Researcher: The target is the PCI domain of the CSN12 homolog from Yarrowia lipolytica: CTYSYYRGVLSLMDDDVEQAQNWLTQALNQCFYKSTDNQELILLHLIPVQFLMTNQVPSKAVWEKFPRLHTVYHQMLTALLRGDVLSFDKAVTQRRSLFVKKYLYLAVEKMRVFVFEKLFYRVFLAKDKATRITIDDYQAAAKLVGVDVSPDFLEATVSNMIYHDRLKGYISRERHTVVLRAEGA

The starting nanobody is: EVQLQASGGGLVQAGGSLRLSCAASGRTFRIIATAWFRQAPGKEREFVTAIWRSTGSTSYTDSVKGRFTISRDNAKNTVYLEMNSLKPEDTAVYYCATTTNIYILDKLTEENLDYWGQGTQVTVSS

Predicted complex (target, then binder):
């Protein structure tokens, strides 16, 4: 339990999320169920890692068993699932000292791209599931929720999502338009 | 990816015993818990028993307590179900299933199990 936990933390220091998941999951499997403090410490590091690798988030039961984890993560995860970039950034900033001290800041920062993914999905729904959405549409939606991002940032973000198969489509750079596949978006 | 192989079913007289096995392969280090479910003809699939991989904690449905024992051999990635004092109402197809969802702490339902084995038939004659 302890060895696997520290190997997981070392992996986070090296920014190796996949290796961190493997070590921290082994640590959790080795941990006695009566050792709530040890489970909490493992989960403190595993929650962002598990989200990055599998998109899983803690259940209500997890929050009830581990109220300190709720205090750390619930606000930022709720904002993430809503596509609420401002609330996500605020929640992370309020806990920045903790995330830096625990070697979690880089992992948490990587989660930010998924907040934009949820925001983009809300734009897709607001556009009546349109297959063509302009970069200006995404920028306008971001501005409505108080986030001022450049068109270049939005294009890079969407390009990264397409490259990693999180979005089915392509970008028409000459039209500044994201073209989505009707059945895979 | 986890693959499950259930075996050990068969025909037995009432009062008899059987031992079922559920062998896991693939990314078995991700398994959090393993459960047995059963489905009698014309009935819904029902929970029988479960074991958590890390702690060895077990749970049993009331109708099998004291007769069935679940155990694990983590080195072989295999979970066993010892069934004793079998009754005709134990007749069913028995399925093993696992979850890899780290957030399922103490209750397993059919909906939160990720991987299912093929069933093995248990028939208990009067």
């Amino acid at each position: 339990c302890t060895y696997s936990y520290y190997r997981g933390v070392l992996s986070l220091m090296d920014d190796d999320v996949e290796q961190a998941q493997n070590w921290l999951t082994q640590a959790l499997n080795q941990c006695f169920y009566k050792s709530t403090d040890n489970q909490e410490l493992i989960l403190l590091h595993l929650i962002p890692v598990q989200f990055l690798m599998t998109n899983q988030v803690p259940s209500k039961a997890v929050w009830e068993k581990f109220p300190r984890l709720h205090t750390v993560y619930h606000q930022m995860l709720t904002a993430l699932l809503r596509g609420d970039v401002l609330s996500f950034d605020k929640a992370v900033t309020q806990r920045r000292s903790l995330f830096v001290k625990k070697y979690l800041y880089l992992a948490v920062e990587k989660m930010r791209v998924f907040v934009f993914e949820k925001l983009f999905y809300r734009v897709f729904l607001a556009k009546d599931k349109a297959t063509r959405i302009t970069i200006d549409d995404y920028q306008a939606a971001a501005k409505l929720v108080g986030v001022d991002v450049s068109p270049d940032f939005l294009e890079a973000t969407v390009s990264n999502m397409i490259y990693h198969d999180r979005l089915k489509g392509y970008i028409s750079r000459e039209r500044h338009t994201v073209v989505l596949r009707a059945e895979g978006a | 990816e986890v693959q499950l192989q259930a075996s050990g079913g068969g025909l037995v007289q009432a009062g008899g015993s059987l031992r079922l096995s559920c062998a896991a392969s693939g990314r078995t280090f991700r398994i959090i818990a393993t459960a047995w479910f059963r489905q009698a003809p014309g009935k819904e699939r029902e929970f029988v028993t479960a074991i958590w991989r890390s702690t060895g904690s077990t749970s049993y449905t009331d109708s099998v307590k004291g007769r069935f024992t679940i155990s694990r051999d983590n080195a072989k990635n295999t979970v066993y179900l010892e069934m004793n004092s079998l009754k005709p109402e134990d007749t069913a197809v028995y399925y093993c299933a696992t979850t890899t969802n780290i957030y399922i702490l103490d209750k397993l339902t059919e909906e939160n199990l990720d991987y299912w084995g093929q069933g093995t038939q248990v028939t208990v004659s009067s």

Where does it sit?

Modeller: On a mostly helical surface. Numbering each chain sequentially, CDR1 meets target Asn22 and Asn29, CDR2 meets Asn29 and Tyr33, and CDR3 covers a largely hydrophobic patch including Leu46, Ile47, Val57, Pro58 and Val62. Every structure and outcome here is a computed prediction, not a measurement.

Researcher: What about F29L+I32L+Y103G? Binder Phe29 touches target Asn22 and Asn29, Ile32 grazes Asn29, and Tyr103 lies against Ile47, Gln50, Gln56, Val57, Pro58 and Val62.

Modeller: Predicted affinity falls sharply, and no reliable pose emerges. Losing the broadly packed tyrosine is the likeliest cause, though the substitutions aren't separated.

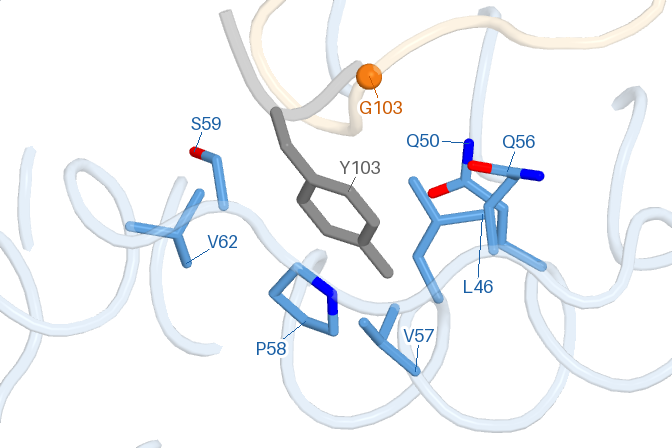
Y103G near target Gln50, Val57 and Pro58, with the old side chain gray, the new orange and target residues blue. These views use one predicted model apiece and draw its polar contacts as dashes; the discussion ignores those that don't recur across predictions.

Researcher: And Y103G+L105F? Binder Leu105 rests on target Val62.

Modeller: This mutant also ranks far lower, with its placement uncertain. A ring at 105 apparently cannot replace the one at 103.

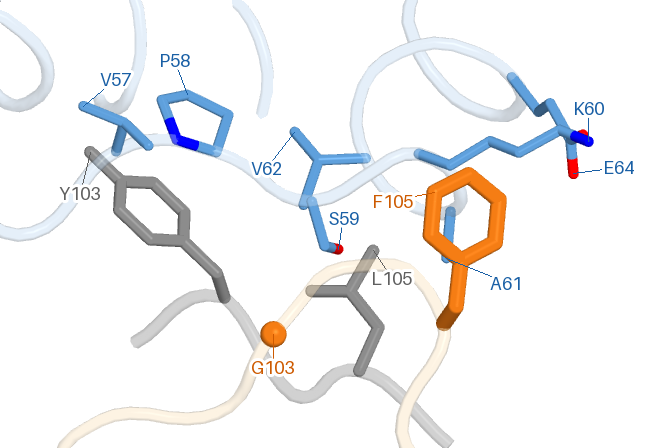
L105F+Y103G laid onto the earlier pose, near target Pro58, Ala61 and Val62.

Researcher: What of T55W+Y103S? Binder Thr55 contacts target Tyr33.

Modeller: It is predicted to bind much worse, again without a dependable pose. Small, polar serine probably leaves the hydrophobic patch uncovered; the tryptophan's own effect is unknown.

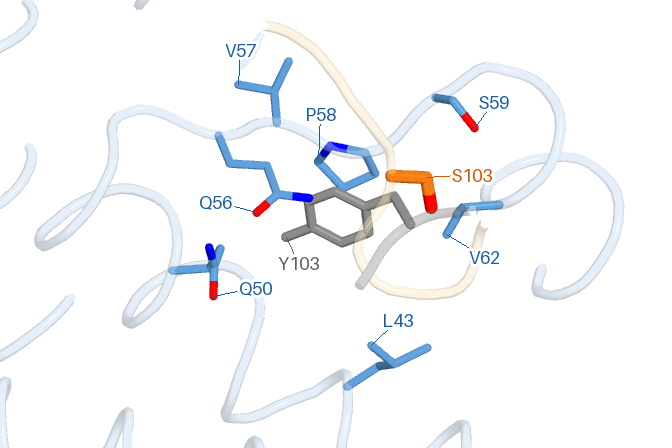
Y103S near target Gln50, Val57 and Val62.

Researcher: How about I102P+Y103F+L105I? Alongside those Tyr103 and Leu105 contacts, binder Ile102 touches target Leu28, Leu46 and Gln50.

Modeller: It is predicted to strengthen binding and becomes the current lead. Pro102 keeps Leu46 and Gln50. Phe103 retains the tyrosine's packing and adds a backbone hydrogen bond to target Ser59, while Ile105 spans Ala61, Val62 and Lys65. Binder Arg30 also gains a hydrogen bond to target Asn22. The tyrosine hydroxyl seems dispensable, and proline may stiffen the loop, but the credit is shared.

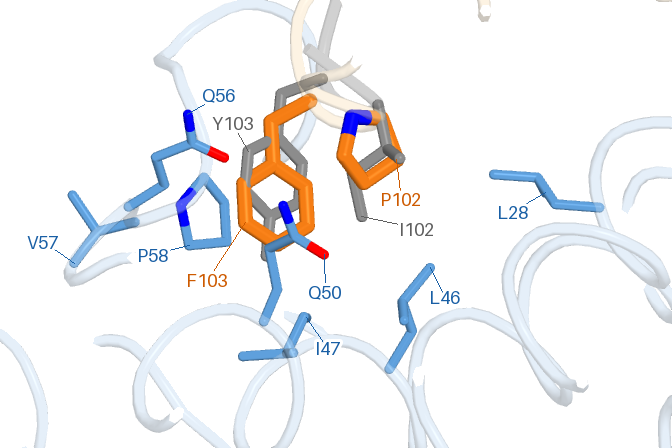
Y103F+I102P near target Leu46, Ile47, Gln50 and Pro58.

Researcher: Then P102Y, replacing the proline against target Leu46 and Gln50?

Modeller: Predicted affinity drops steeply and no convincing pose remains. Tyrosine may be too bulky here, or the loop may need proline's constraint.

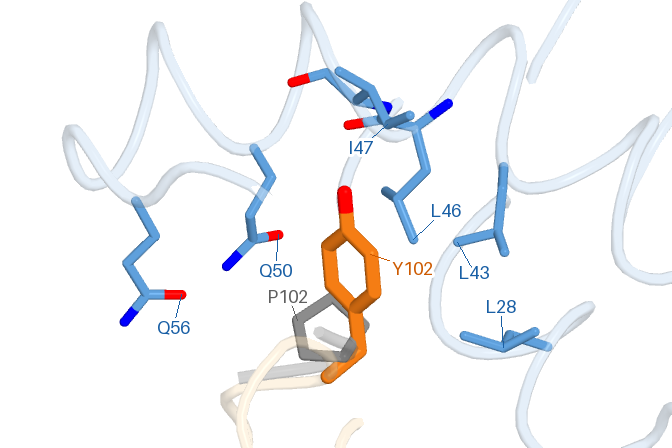
P102Y near target Leu28, Leu46 and Gln50.

Researcher: What does F29I+S54Y do? Binder Phe29 now touches target Asn22 and Gln26, with a backbone hydrogen bond to Asn29. Binder Ser54 also lies against that asparagine.

Modeller: It ranks far higher and takes over as the current lead. Ile29 keeps Asn22 and the backbone bond. Tyr54 reaches target Leu28 and Gln39, with a backbone hydrogen bond to the latter. Binder Asp106 gains target Ala61, while Thr55 loosens from Tyr33. The tyrosine plausibly covers surface that serine cannot reach, though this pair doesn't isolate it.

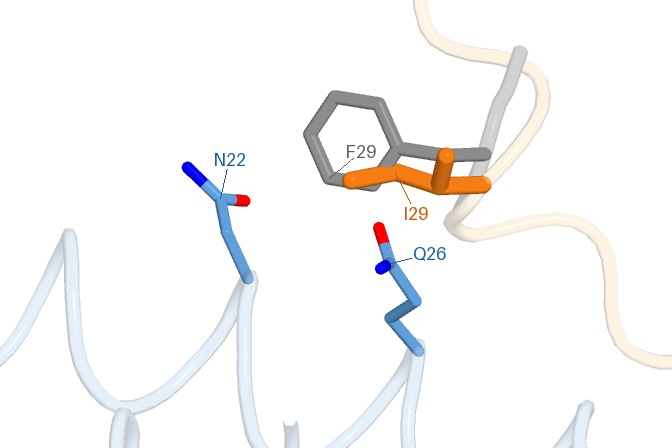
F29I beside target Asn22 and Gln26.

Researcher: And I31E+P102A+F103L? Binder Ile31 makes a backbone hydrogen bond to target Asn29, while Pro102 and Phe103 occupy the hydrophobic patch.

Modeller: This is predicted to weaken binding greatly. The pose shifts: Glu31 has no stable partner, Ala102 moves to target Thr25, and Leu103 loses Gln56, Val62 and Ser59. Binder Ile29 and Arg30 lose their hydrogen bonds too. Smaller CDR3 side chains and a new charge may together unseat the nanobody.

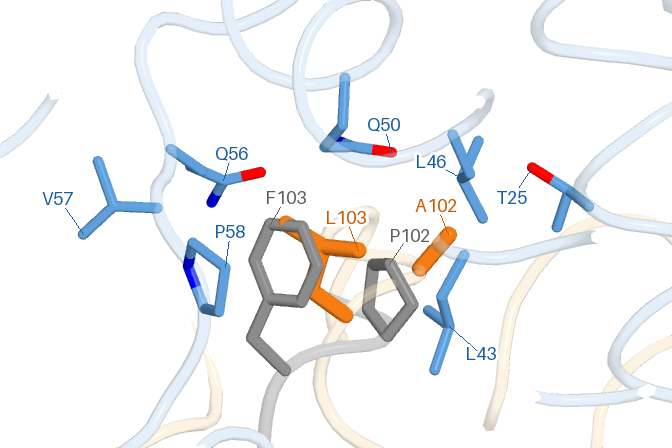
F103L+P102A near target Thr25, Leu46 and Gln50.

Researcher: What about I31T+T55G? Ile31 has that backbone bond, and binder Thr55 only brushes target Tyr33 and Lys65.

Modeller: The mutant ranks much lower. Thr31 keeps the bond and Gly55 still brushes Tyr33, but binder Tyr54 loses its hydrogen bond to target Gln39. Glycine may make CDR2 too flexible to hold the tyrosine in place.

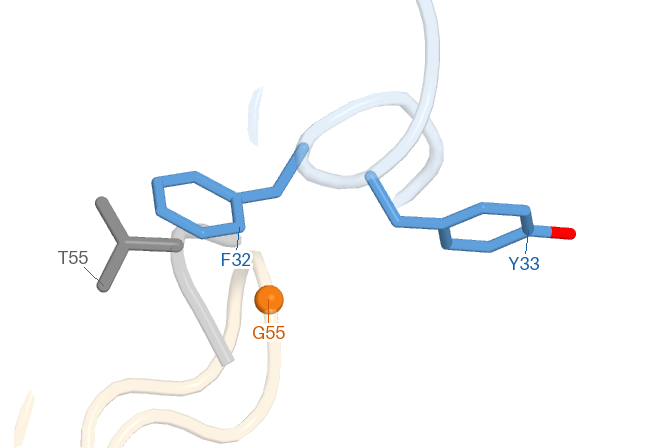
T55G near target Phe32 and Tyr33, with the old binder laid onto the new pose.

Researcher: And R27K+N101D? Binder Arg27 grazes target Glu18, and Asn101 sits against Gln56.

Modeller: Predicted affinity falls a long way. Lys27 finds no lasting contact, and Asp101 leaves Gln56, just skimming Ser59. Placing a charge beside the hydrophobic patch may be costly, but these small contact changes don't fully explain the drop.

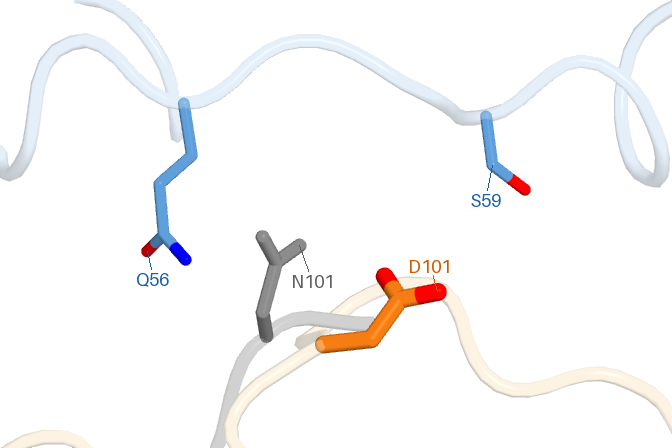
N101D near target Gln56 and Ser59.

Researcher: How does Y54S+T55G+G56Y fare? Binder Tyr54 holds target Leu28 and Gln39, while Thr55 and Gly56 lie at the edge of Tyr33.

Modeller: It is predicted to bind far worse. The pose moves, Ser54 and Tyr56 only skim target Gln26, and Gly55 has no regular partner. Binder Ile29 and Arg30 lose their hydrogen bonds, and new contacts elsewhere don't compensate. A tyrosine at 56 apparently cannot stand in for one at 54.

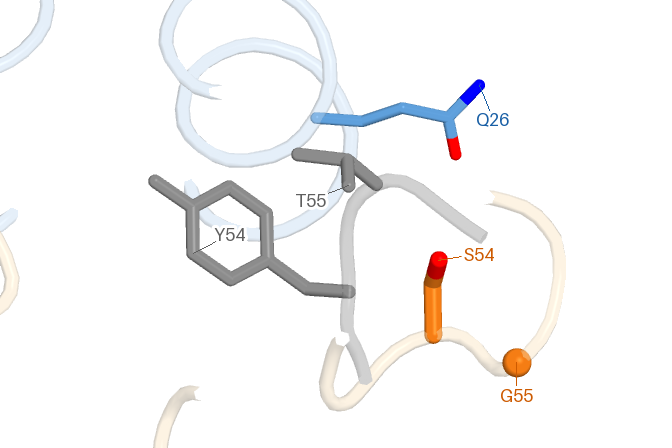
Y54S+T55G near target Gln26, with the old binder laid onto the new pose.

Researcher: What about R30S? Binder Arg30 hydrogen-bonds to target Gln21 and Asn22.

Modeller: Predicted affinity is essentially unchanged, so the current lead stays. Ser30 lightly touches target Thr25 and Asn29, and binder Arg27 picks up a hydrogen bond to Asn22. That may offset the loss, or exposed hydrogen bonds may gain little over bonds to water.

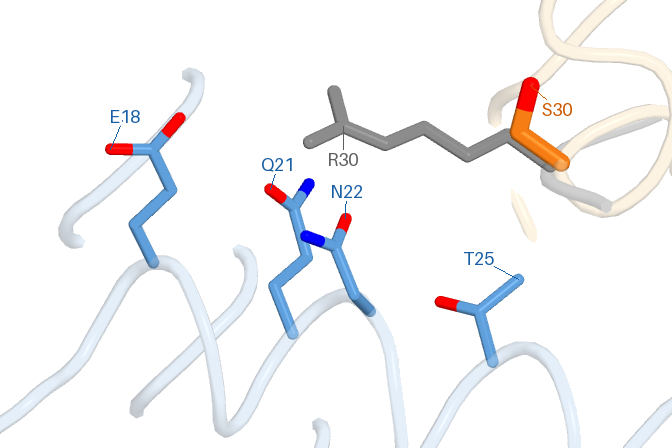
R30S near target Gln21, Asn22 and Thr25.

Researcher: And R30F, replacing the same hydrogen-bonding arginine?

Modeller: Predicted affinity rises, making this the current lead. Phe30 lies across target Gln21, Asn22 and Thr25, and binder Arg27 again bonds to Asn22. Since the serine mutant has that bond too, the gain probably comes from the ring: even polar residues offer surface to pack against.

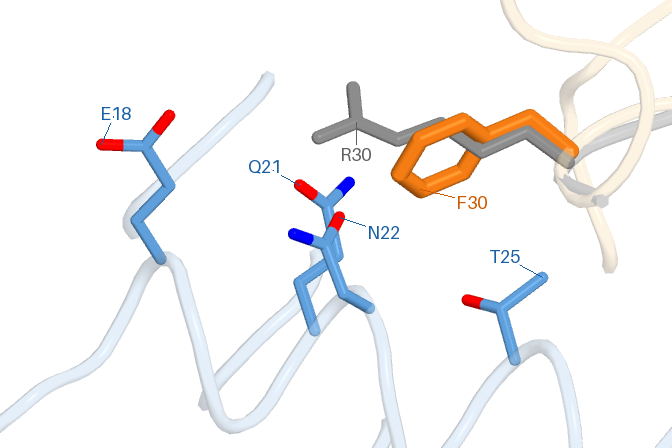
R30F near target Gln21, Asn22 and Thr25.

Researcher: What of I29F? Binder Ile29 touches target Asn22 and Gln26, with its backbone bond to Asn29.

Modeller: It ranks about level, and isoleucine stays. Phenylalanine makes the same contacts, which suggests that S54Y supplied most of the earlier gain from F29I+S54Y.

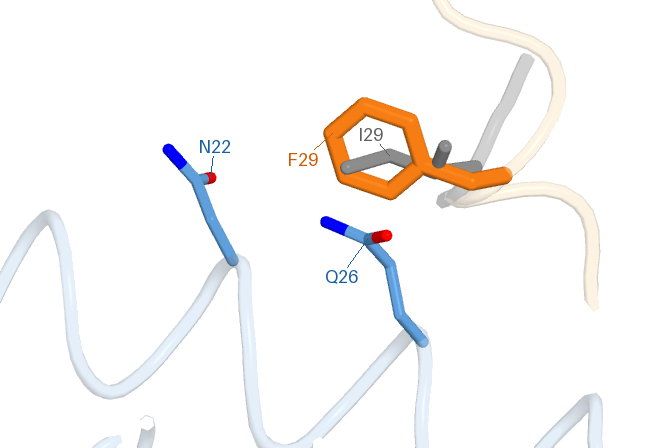
I29F beside target Asn22 and Gln26.

Researcher: And P102I, where the proline rests on target Leu46 and Gln50?

Modeller: That is predicted to weaken binding substantially. Ile102 keeps both and adds target Leu28, but binder Tyr54 stops packing against target Gln39. Isoleucine may crowd the tyrosine, which also uses Leu28, or lack proline's rigidity. An extra contact need not help.

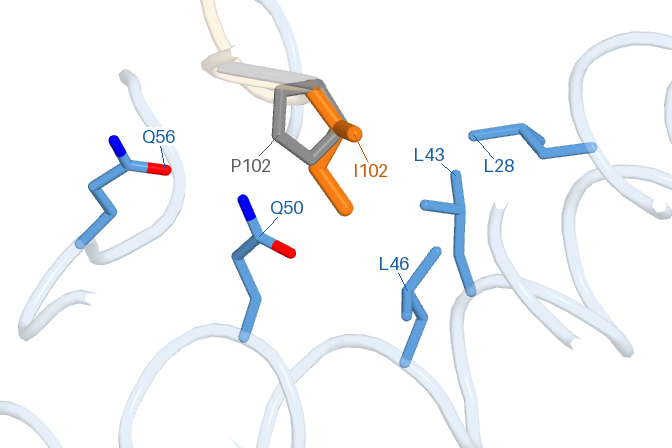
P102I near target Leu28, Leu46 and Gln50.

Researcher: How about F30S+I105L? Binder Phe30 covers target Gln21, Asn22 and Thr25; Ile105 touches Ala61, Val62 and Lys65.

Modeller: The mutant ranks lower. Ser30 makes only glancing contacts, and Leu105 loses Lys65. Given the earlier results at 30, removing the ring could suffice, so leucine's share is unclear.

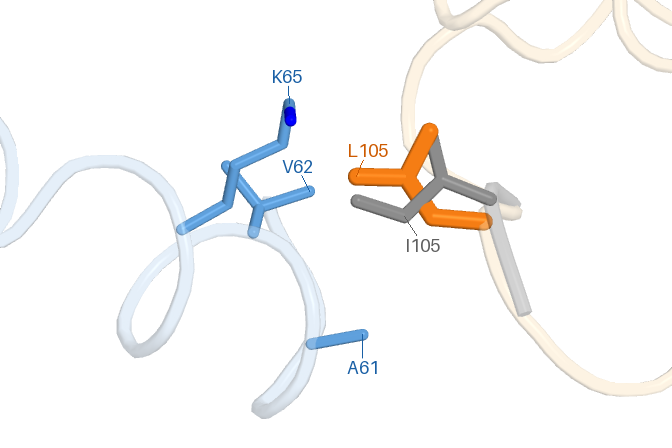
I105L near target Ala61, Val62 and Lys65.

Researcher: And G56Q+F103L? Binder Gly56 grazes target Tyr33, while Phe103 spans the patch from Ile47 to Val62.

Modeller: It is predicted to bind worse. Gln56 on the binder settles against Tyr33. Leu103 hydrogen-bonds to target Ser59 through the backbone but loses Ile47, Gln56 and Val62, and binder Tyr54 loses its packing on Gln39. Leucine probably covers the patch less fully than a ring.

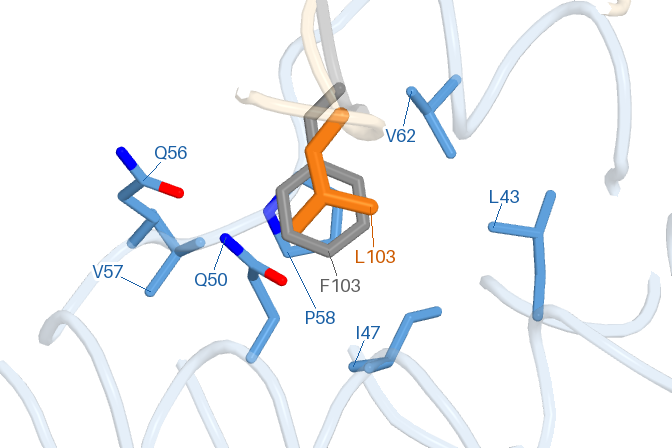
F103L near target Ile47, Gln50, Pro58 and Val62.

Researcher: Which design is best overall?

Modeller: The one carrying F29I+R30F+S54Y+I102P+Y103F+L105I. It ranks far above the start, with a confidently predicted interface: EVQLQASGGGLVQAGGSLRLSCAASGRTIFIIATAWFRQAPGKEREFVTAIWRYTGSTSYTDSVKGRFTISRDNAKNTVYLEMNSLKPEDTAVYYCATTTNPFIIDKLTEENLDYWGQGTQVTVSS

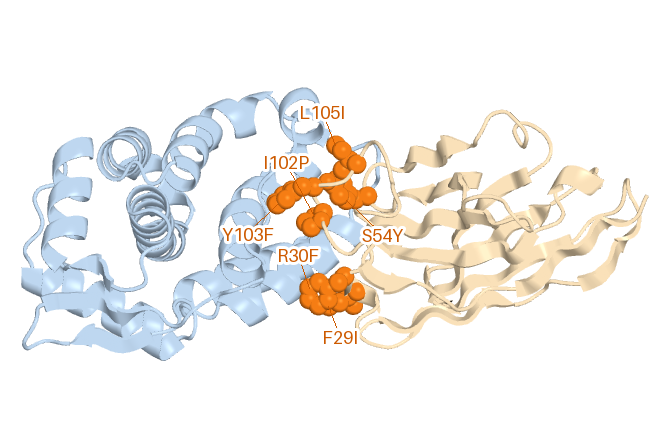
The final complex, target pale blue and binder pale orange, with side chains that differ from the start as orange spheres.

Researcher: So what does this target want from a binder?

Modeller: The predictions favor an aromatic ring at binder 103 over target Ile47, Val57, Pro58 and Val62, with proline at 102 against Leu46 and Gln50. They favor tyrosine at 54, reaching target Leu28 and Gln39, and phenylalanine at 30, across Gln21, Asn22 and Thr25. Binder 29 takes isoleucine or phenylalanine, and both it and Ile31 make backbone hydrogen bonds to target Asn29. Isoleucine fits at 105, though its separate benefit is untested.

They disfavor tyrosine or isoleucine in place of Pro102. Smaller side chains at 103, glycine at 55 and acidic residues at 31 or 101 also look best avoided, although each appears only alongside other substitutions.